# Nanobody substitutions against a NusB/RsmB/TIM44 domain protein

The target was a NusB/RsmB/TIM44 domain-containing protein from unclassified Pelagibacteraceae, possibly one domain of a longer chain. The site was a largely helical surface with adjoining loop residues, and the binder was a 123-residue nanobody.

Target sequence: MLNLNRNTRLFFFQYIFQREYSTDFELDEFIAKNIKKRPFNKRKLKSLYDSFEINNQMIKNLLSPDVLKKTNKISIFLIYAFFSEFLLDKEKKNILMGEYIKLSKDFLTNDEVKYFNFLLDDIAQKAP

Starting nanobody: EVQLLESGGGEVQPGGSLRLSCAASGFTLGRYQMSWYRQAPGKQREWVSTIVKDGTIYYAESVKGRFTISRDNAKNTLYLQMSSLRAEDTAVYYCATLYRDPDNLDSKIRAYWGQGTLVTVKP

The two are predicted to dock like this:
Amino acid sequence: MLNLNRNTRLFFFQYIFQREYSTDFELDEFIAKNIKKRPFNKRKLKSLYDSFEINNQMIKNLLSPDVLKKTNKISIFLIYAFFSEFLLDKEKKNILMGEYIKLSKDFLTNDEVKYFNFLLDDIAQKAP
Amino acid sequence: EVQLLESGGGEVQPGGSLRLSCAASGFTLGRYQMSWYRQAPGKQREWVSTIVKDGTIYYAESVKGRFTISRDNAKNTLYLQMSSLRAEDTAVYYCATLYRDPDNLDSKIRAYWGQGTLVTVKP
């Protein structure tokens, strides 16, 4: 229970990953599959889903073709998750950057985390 | 209770202009992010433009310089002024928002979509 927000962000990242590879994915099915694996905030997950659903093309448009080409998919999908949450609560930019950098360490090398941090800051400045 | 209703679509010659409207009810439009999307036959829905709460505006590259998004808070209405229309602009146009009911303590942010208005640019 102590890590509800971190677990919710992890599930949201996993949701984005699966959605980008599947055309038949539904949020309610994802929740049902994962509800017993870890505690998470279902309300927050649905809000993050709605933010991504309406904003994902804008978010993708903020990334340059060079970034998309040279950046690994885990980093790209973590950027999608970060920005989806950032758009809901722009005052928490630095807190959210810290949380997504911590989450990224479960998946990325130290050099990849440094680049991920640079991309987060750059994107957050370009989308006021 | 939240509803979005698009209007202003129709047939137009290449190079022509149209103004689309999106009438919002059940919430105060100016307090929320508002977007236009379009869907051509046989294609996936495509983002066109967004105006965020603070008035910052974004456009898809394909429409930049030709389309203008705006809102009228007194009429609770979102607009898309389209000019220099091309055949590839033919689509059903939708407005959309992210909304949370401030009077519902347990409400969640949800995406809401209108039913669409058809724009046809003749060859």

All structures and binding effects were computed, and none was tested experimentally. Numbering runs sequentially along each chain, without an antibody scheme. Each candidate was built on and compared with the incumbent, the best design up to that point.

## A111F

Binder Ala111, in CDR3, hydrogen-bonded through its backbone to target Asp50. The A111F candidate was predicted to underperform the starting design by a wide margin. It could not be placed reliably on the target, perhaps because a phenyl ring did not fit where the backbone approached so closely.

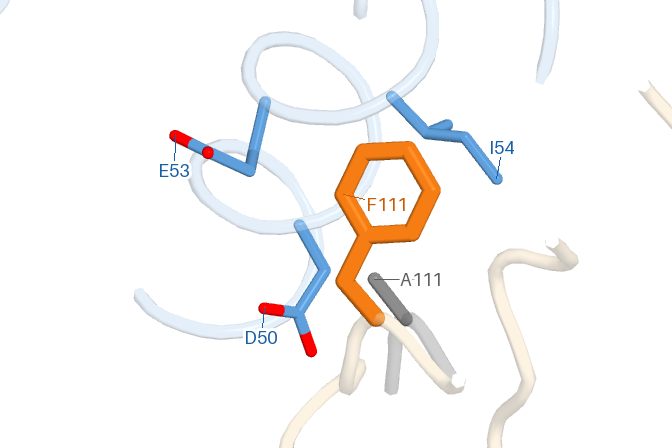
A111F laid onto the earlier pose, with the old side chain gray, the new one orange, and target Asp50, Glu53 and Ile54 blue. Throughout, dashed lines are the polar contacts of just the one model drawn; the description keeps to bonds found in a majority of the models.

## K108P

Lys108 in CDR3 rested against target Arg43. When K108P was set against the incumbent, its predicted binding was superior, and it was carried forward. Proline kept the contact, and may have helped by stiffening the loop or removing a positive charge beside the arginine.

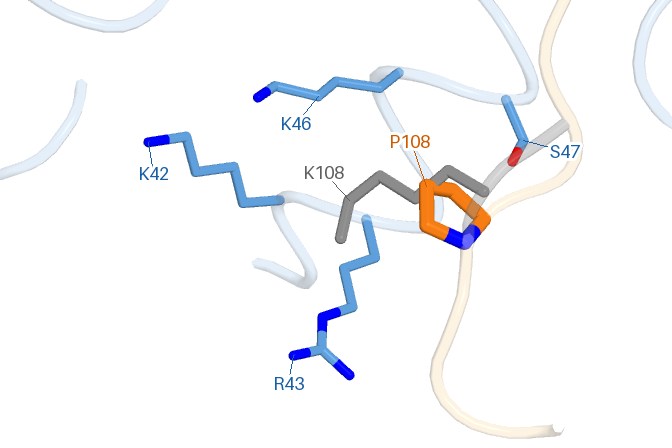
K108P with target Lys42, Arg43, Lys46 and Ser47.

## P108G/R110Y

Binder Pro108 lay against target Arg43, while binder Arg110 formed a salt bridge with target Asp50. Together, these substitutions seemed not to matter for modelled binding, and neither was kept. Glycine only grazed target Ser47, while tyrosine leaned on target Lys46 and Ser47. The new packing may have offset the lost contacts.

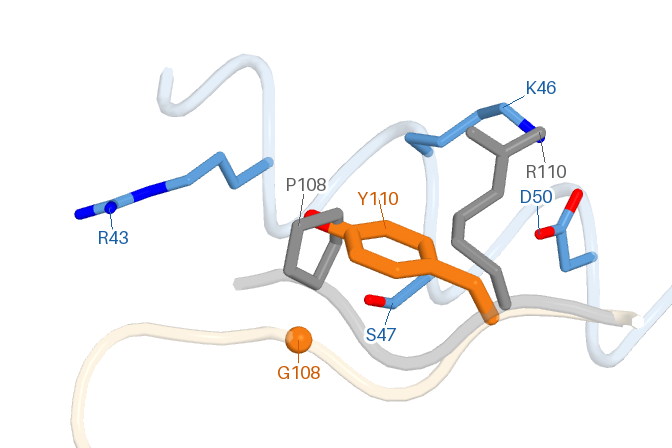
P108G/R110Y with target Arg43, Lys46, Ser47 and Asp50.

## Q33T

Gln33 in CDR1 hydrogen-bonded to target Asn55. Q33T fell far behind the incumbent in predicted binding. Threonine made only marginal contact with target Lys90 and was probably too short to reach the former partner.

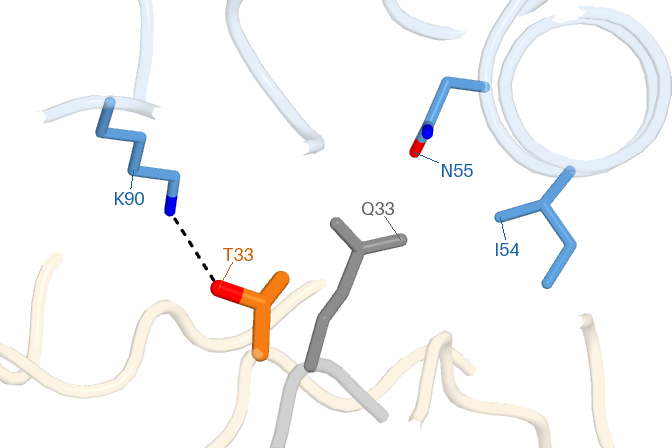
Q33T with target Ile54, Asn55 and Lys90.

## L98G/D106S

In CDR3, Leu98 nestled against target Asp50, Ser51 and Ile54, and the backbone of Asp106 hydrogen-bonded to target Arg43. Computed binding for the double substitution was greatly inferior, with no dependable arrangement of the complex. Removing the leucine side chain could have left a cavity, but neither change was tested alone.

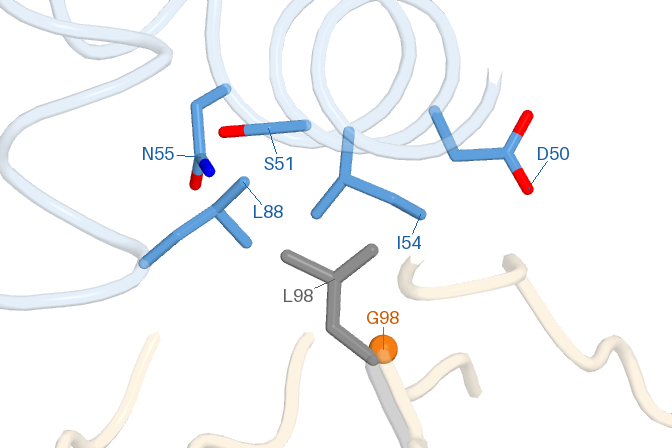
L98G laid onto the earlier pose, with target Asp50, Ser51, Ile54, Asn55 and Leu88.

## P108Q/A111D

Binder Pro108 touched target Arg43, and binder Ala111 sat against target Asp50 and Ile54 while making its backbone hydrogen bond. This pair seemed to hurt predicted binding severely and left the binding geometry uncertain. A carboxylate beside target Asp50 could have been repelled, although losing the proline may also have contributed.

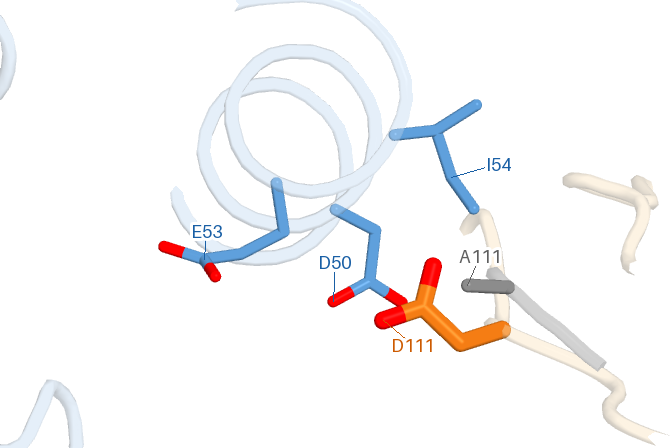
A111D laid onto the earlier pose, with target Asp50, Glu53 and Ile54.

## Q33I

This substitution replaced binder Gln33, the hydrogen-bond partner of target Asn55, with a branched hydrocarbon. The candidate was predicted to underperform the incumbent. Isoleucine merely brushed target Asn55 and Met58. Like threonine, it lost the hydrogen bond, suggesting that both reach and polarity mattered here.

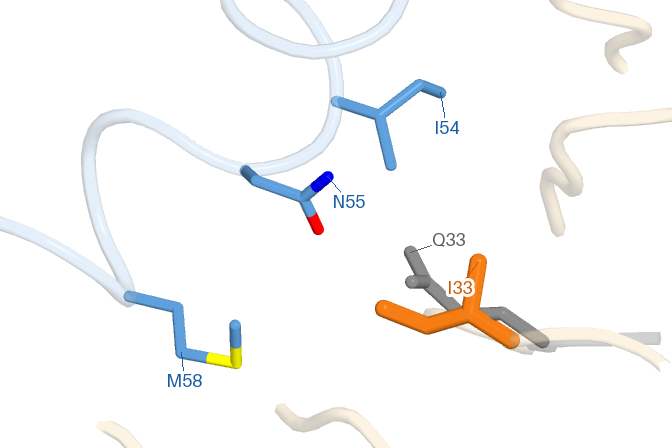
Q33I with target Ile54, Asn55 and Met58.

## R110H

Binder Arg110 lay against target Asp50 and paired with its charge. Compared with the incumbent, R110H had inferior modelled binding. Histidine hydrogen-bonded to the same aspartate, but this shorter, mostly neutral side chain made no salt bridge. Whether that difference caused the decline was unclear.

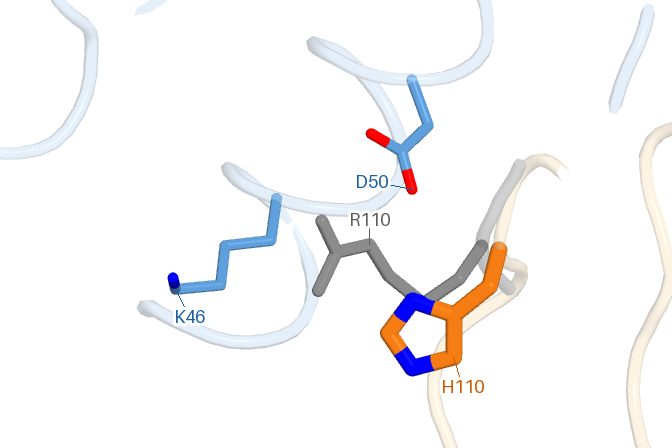
R110H with target Lys46 and Asp50.

## Y59H/S107E

Tyr59 in CDR2 scarcely reached target Asn61, and Ser107 in CDR3 had no persistent target contact. The pair seemed to help predicted binding, and this candidate became the incumbent. Histidine remained just as peripheral, and glutamate found no stable partner. The contacts did not explain the gain, and neither substitution could be credited alone.

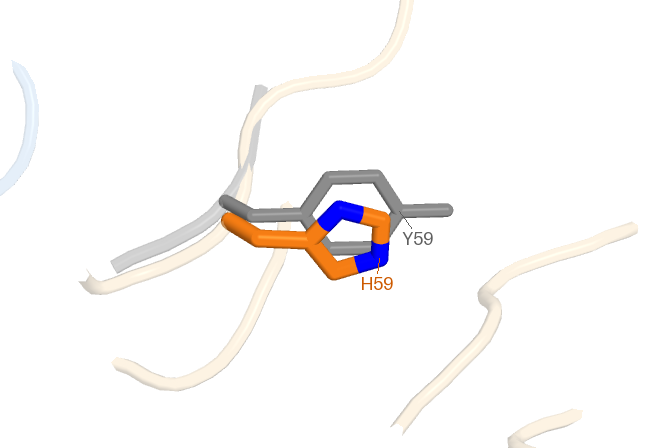
Y59H, with no target residue close enough to be drawn.

## R110T

In the new incumbent, Arg110 bridged to target Asp50 but also pressed against the positively charged target Lys46. R110T matched the incumbent in predicted binding and was not adopted. Threonine retained only the lysine contact, so relief of repulsion may have balanced the lost attraction. The salt bridge thus appeared dispensable here, and its loss alone was a poor explanation for the histidine result.

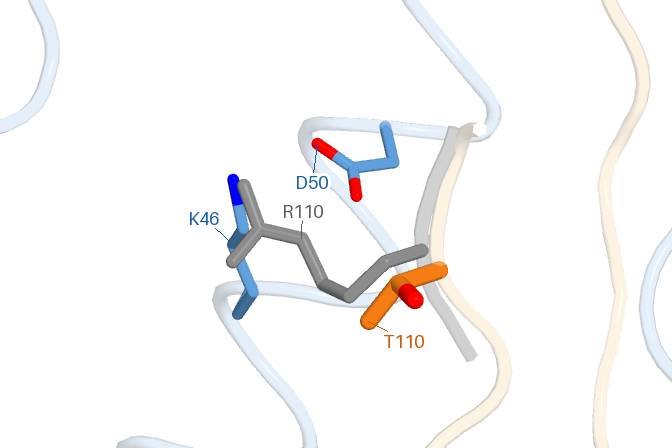
R110T with target Lys46 and Asp50.

## Y58R

Tyr58 in CDR2 covered target Met58, Leu62 and Pro128. Computed binding for Y58R was indistinguishable from the incumbent's, so tyrosine stayed. Arginine gave up the leucine contact, kept the other two and hydrogen-bonded to the backbone of target Lys126, plausibly an even trade.

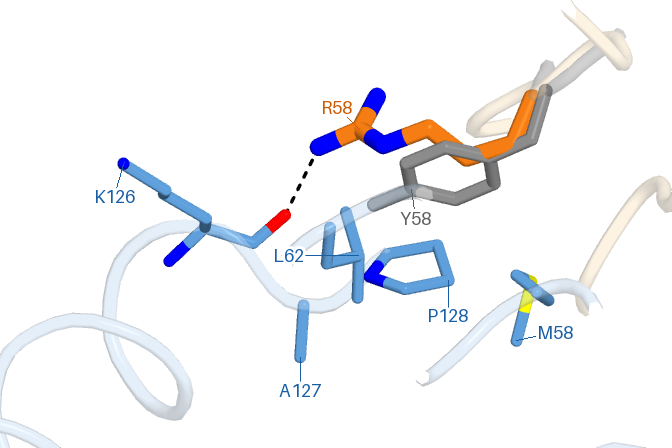
Y58R with target Met58, Leu62, Lys126, Ala127 and Pro128.

## Q33T/V52I

Binder Gln33 bonded to target Asn55, while Val52 in CDR2 touched target Pro128. Changing both seemed to hurt modelled binding greatly. Isoleucine preserved the proline contact, but threonine again lost the hydrogen bond and only skimmed target Lys90. Binder Arg110 also no longer sat close to the charge of target Lys46. Since Q33T alone had caused a large decline, it was the likelier cause.

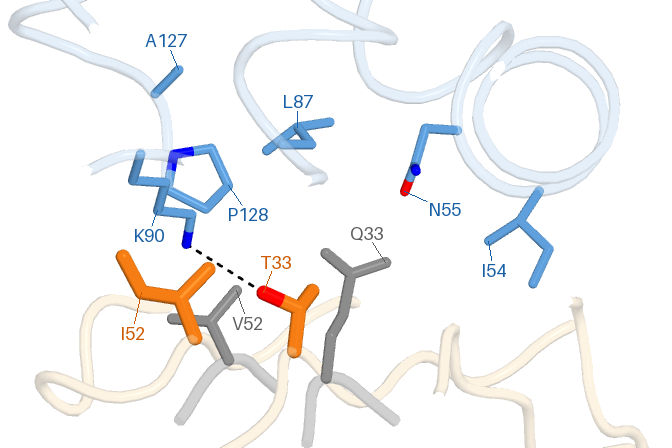
Q33T/V52I with target Ile54, Asn55, Leu87, Lys90, Ala127 and Pro128.

## Y58Q

The ring of binder Tyr58 spanned target Met58, Leu62 and Pro128. Y58Q was predicted to perform about as well as the incumbent, which remained in place. Glutamine held only the methionine contact, suggesting that the ring's wider coverage added little.

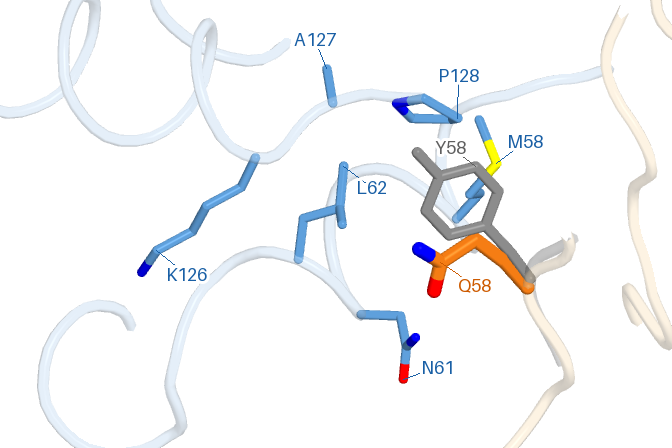
Y58Q with target Met58, Asn61, Leu62, Lys126, Ala127 and Pro128.

## V52F

Binder Val52 reached only target Pro128. Against the incumbent, V52F showed superior predicted binding and was carried forward. Phenylalanine touched target Met58 and Leu87 as well as Pro128, so its larger ring probably filled a hydrophobic patch that valine could not span. The close approach of binder Arg110 to target Lys46 also disappeared.

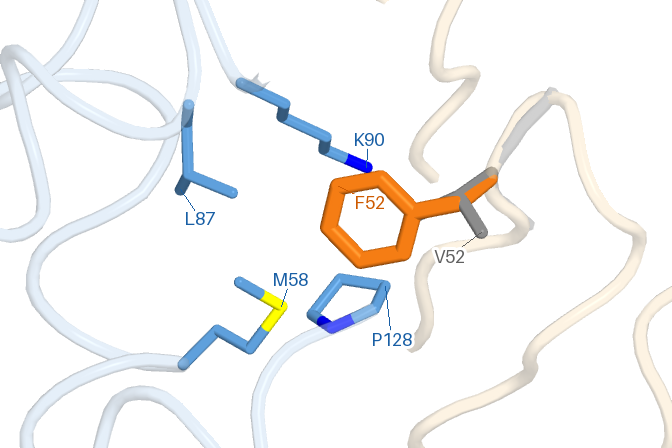
V52F with target Met58, Leu87, Lys90 and Pro128.

## T50L/R110Y

Thr50 in CDR2 sat against target Met58, and binder Arg110 paired with target Asp50. This combination seemed very harmful to computed binding. Leucine lost the methionine and hardly touched target Asn55, while tyrosine hydrogen-bonded to target Arg43 and lay along target Lys46 and Ser47.

Elsewhere, binder Tyr37 gained a hydrogen bond to the backbone of target Glu53, and binder Glu107 gained a salt bridge with target Arg43. Framework Arg45 and Trp47 lost their respective contacts with target Gln57 and Asn61. Because R110Y had been tolerated in another pair, T50L was the stronger suspect, though it was never isolated.

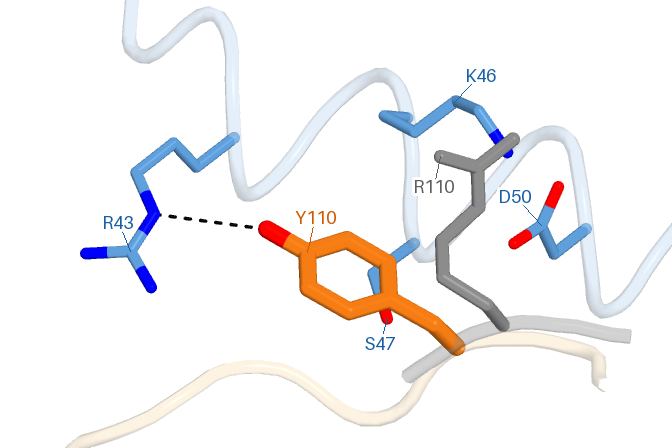
R110Y with target Arg43, Lys46, Ser47 and Asp50.

## Y58F

Binder Tyr58 now hydrogen-bonded to the backbone of target Lys126 besides covering target Met58, Leu62 and Pro128. Y58F matched the incumbent in predicted binding and was not kept. Phenylalanine preserved the packing without the hydrogen bond, implying that the hydroxyl contributed little.

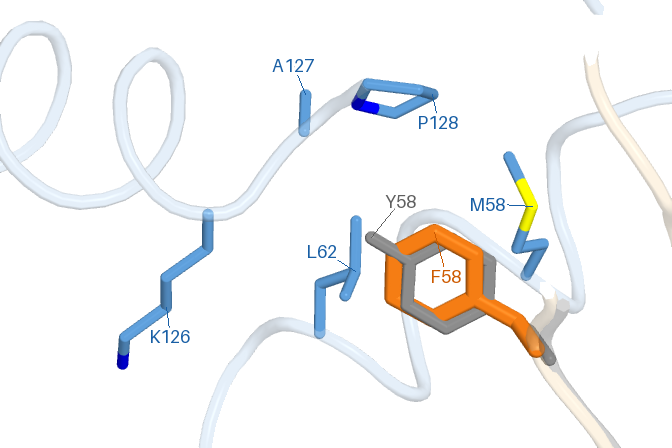
Y58F with target Met58, Leu62, Lys126, Ala127 and Pro128.

## L98Y

Binder Leu98 fitted against target Asp50, Ser51 and Ile54. Modelled binding for L98Y was inferior to the incumbent's. Tyrosine retained only the isoleucine contact, and the nanobody shifted, probably to accommodate the ring. Binder Asp54 and Thr56 gained polar contacts with target Lys90, and binder Tyr58 met target Phe83. However, binder Tyr37 parted from target Ile54, and binder Thr50 from target Met58.

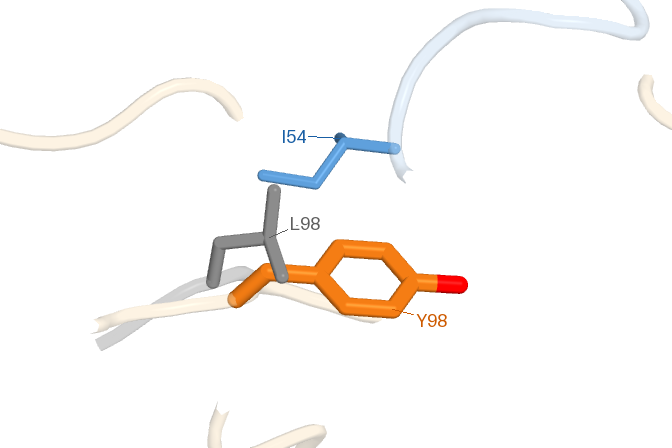
L98Y with target Ile54, the old binder laid onto the new pose.

## The resulting design and the target's preferences

The best design carried V52F/Y59H/S107E/K108P. Its predicted binding was far better than the start's, and its interface was modelled with confidence.

Final nanobody: EVQLLESGGGEVQPGGSLRLSCAASGFTLGRYQMSWYRQAPGKQREWVSTIFKDGTIYHAESVKGRFTISRDNAKNTLYLQMSSLRAEDTAVYYCATLYRDPDNLDEPIRAYWGQGTLVTVKP

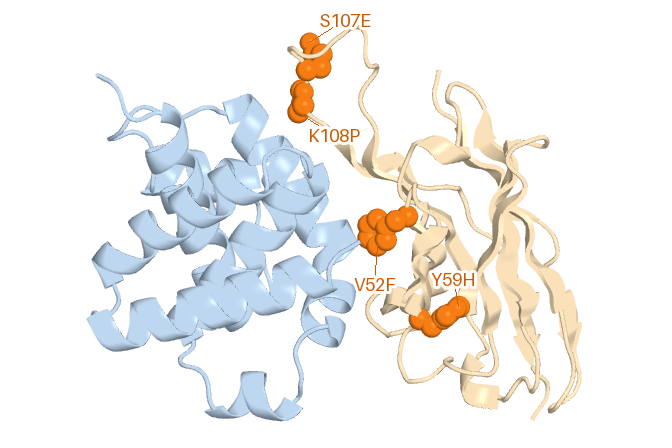
The final complex, with the target pale blue, the binder pale orange and side chains that differ from the start as orange spheres.

At the center of the site, around target Asp50 to Asn55, the predictions favored a close fit: a small alanine at binder position 111, a medium-sized aliphatic leucine at 98 and a long, polar glutamine at 33. Framework Tyr37, Arg45, Trp47 and Trp113 also made contacts but were never varied.

On either side, they favored aromatic Phe52 against target Met58, Leu87 and Pro128, and proline at binder position 108 beside target Arg43. Binder His59 and Glu107 were supported only as a pair. Binder position 58 accepted varied side chains that all kept contact with target Met58, while 110 accepted arginine or threonine but fared worse with histidine.

The predictions argued against bulky rings at binder positions 98 and 111, and against short, branched residues at 33. Less certainly, because each came with another substitution, they disfavored glycine at 98, aspartate at 111 and leucine in place of the compact Thr50.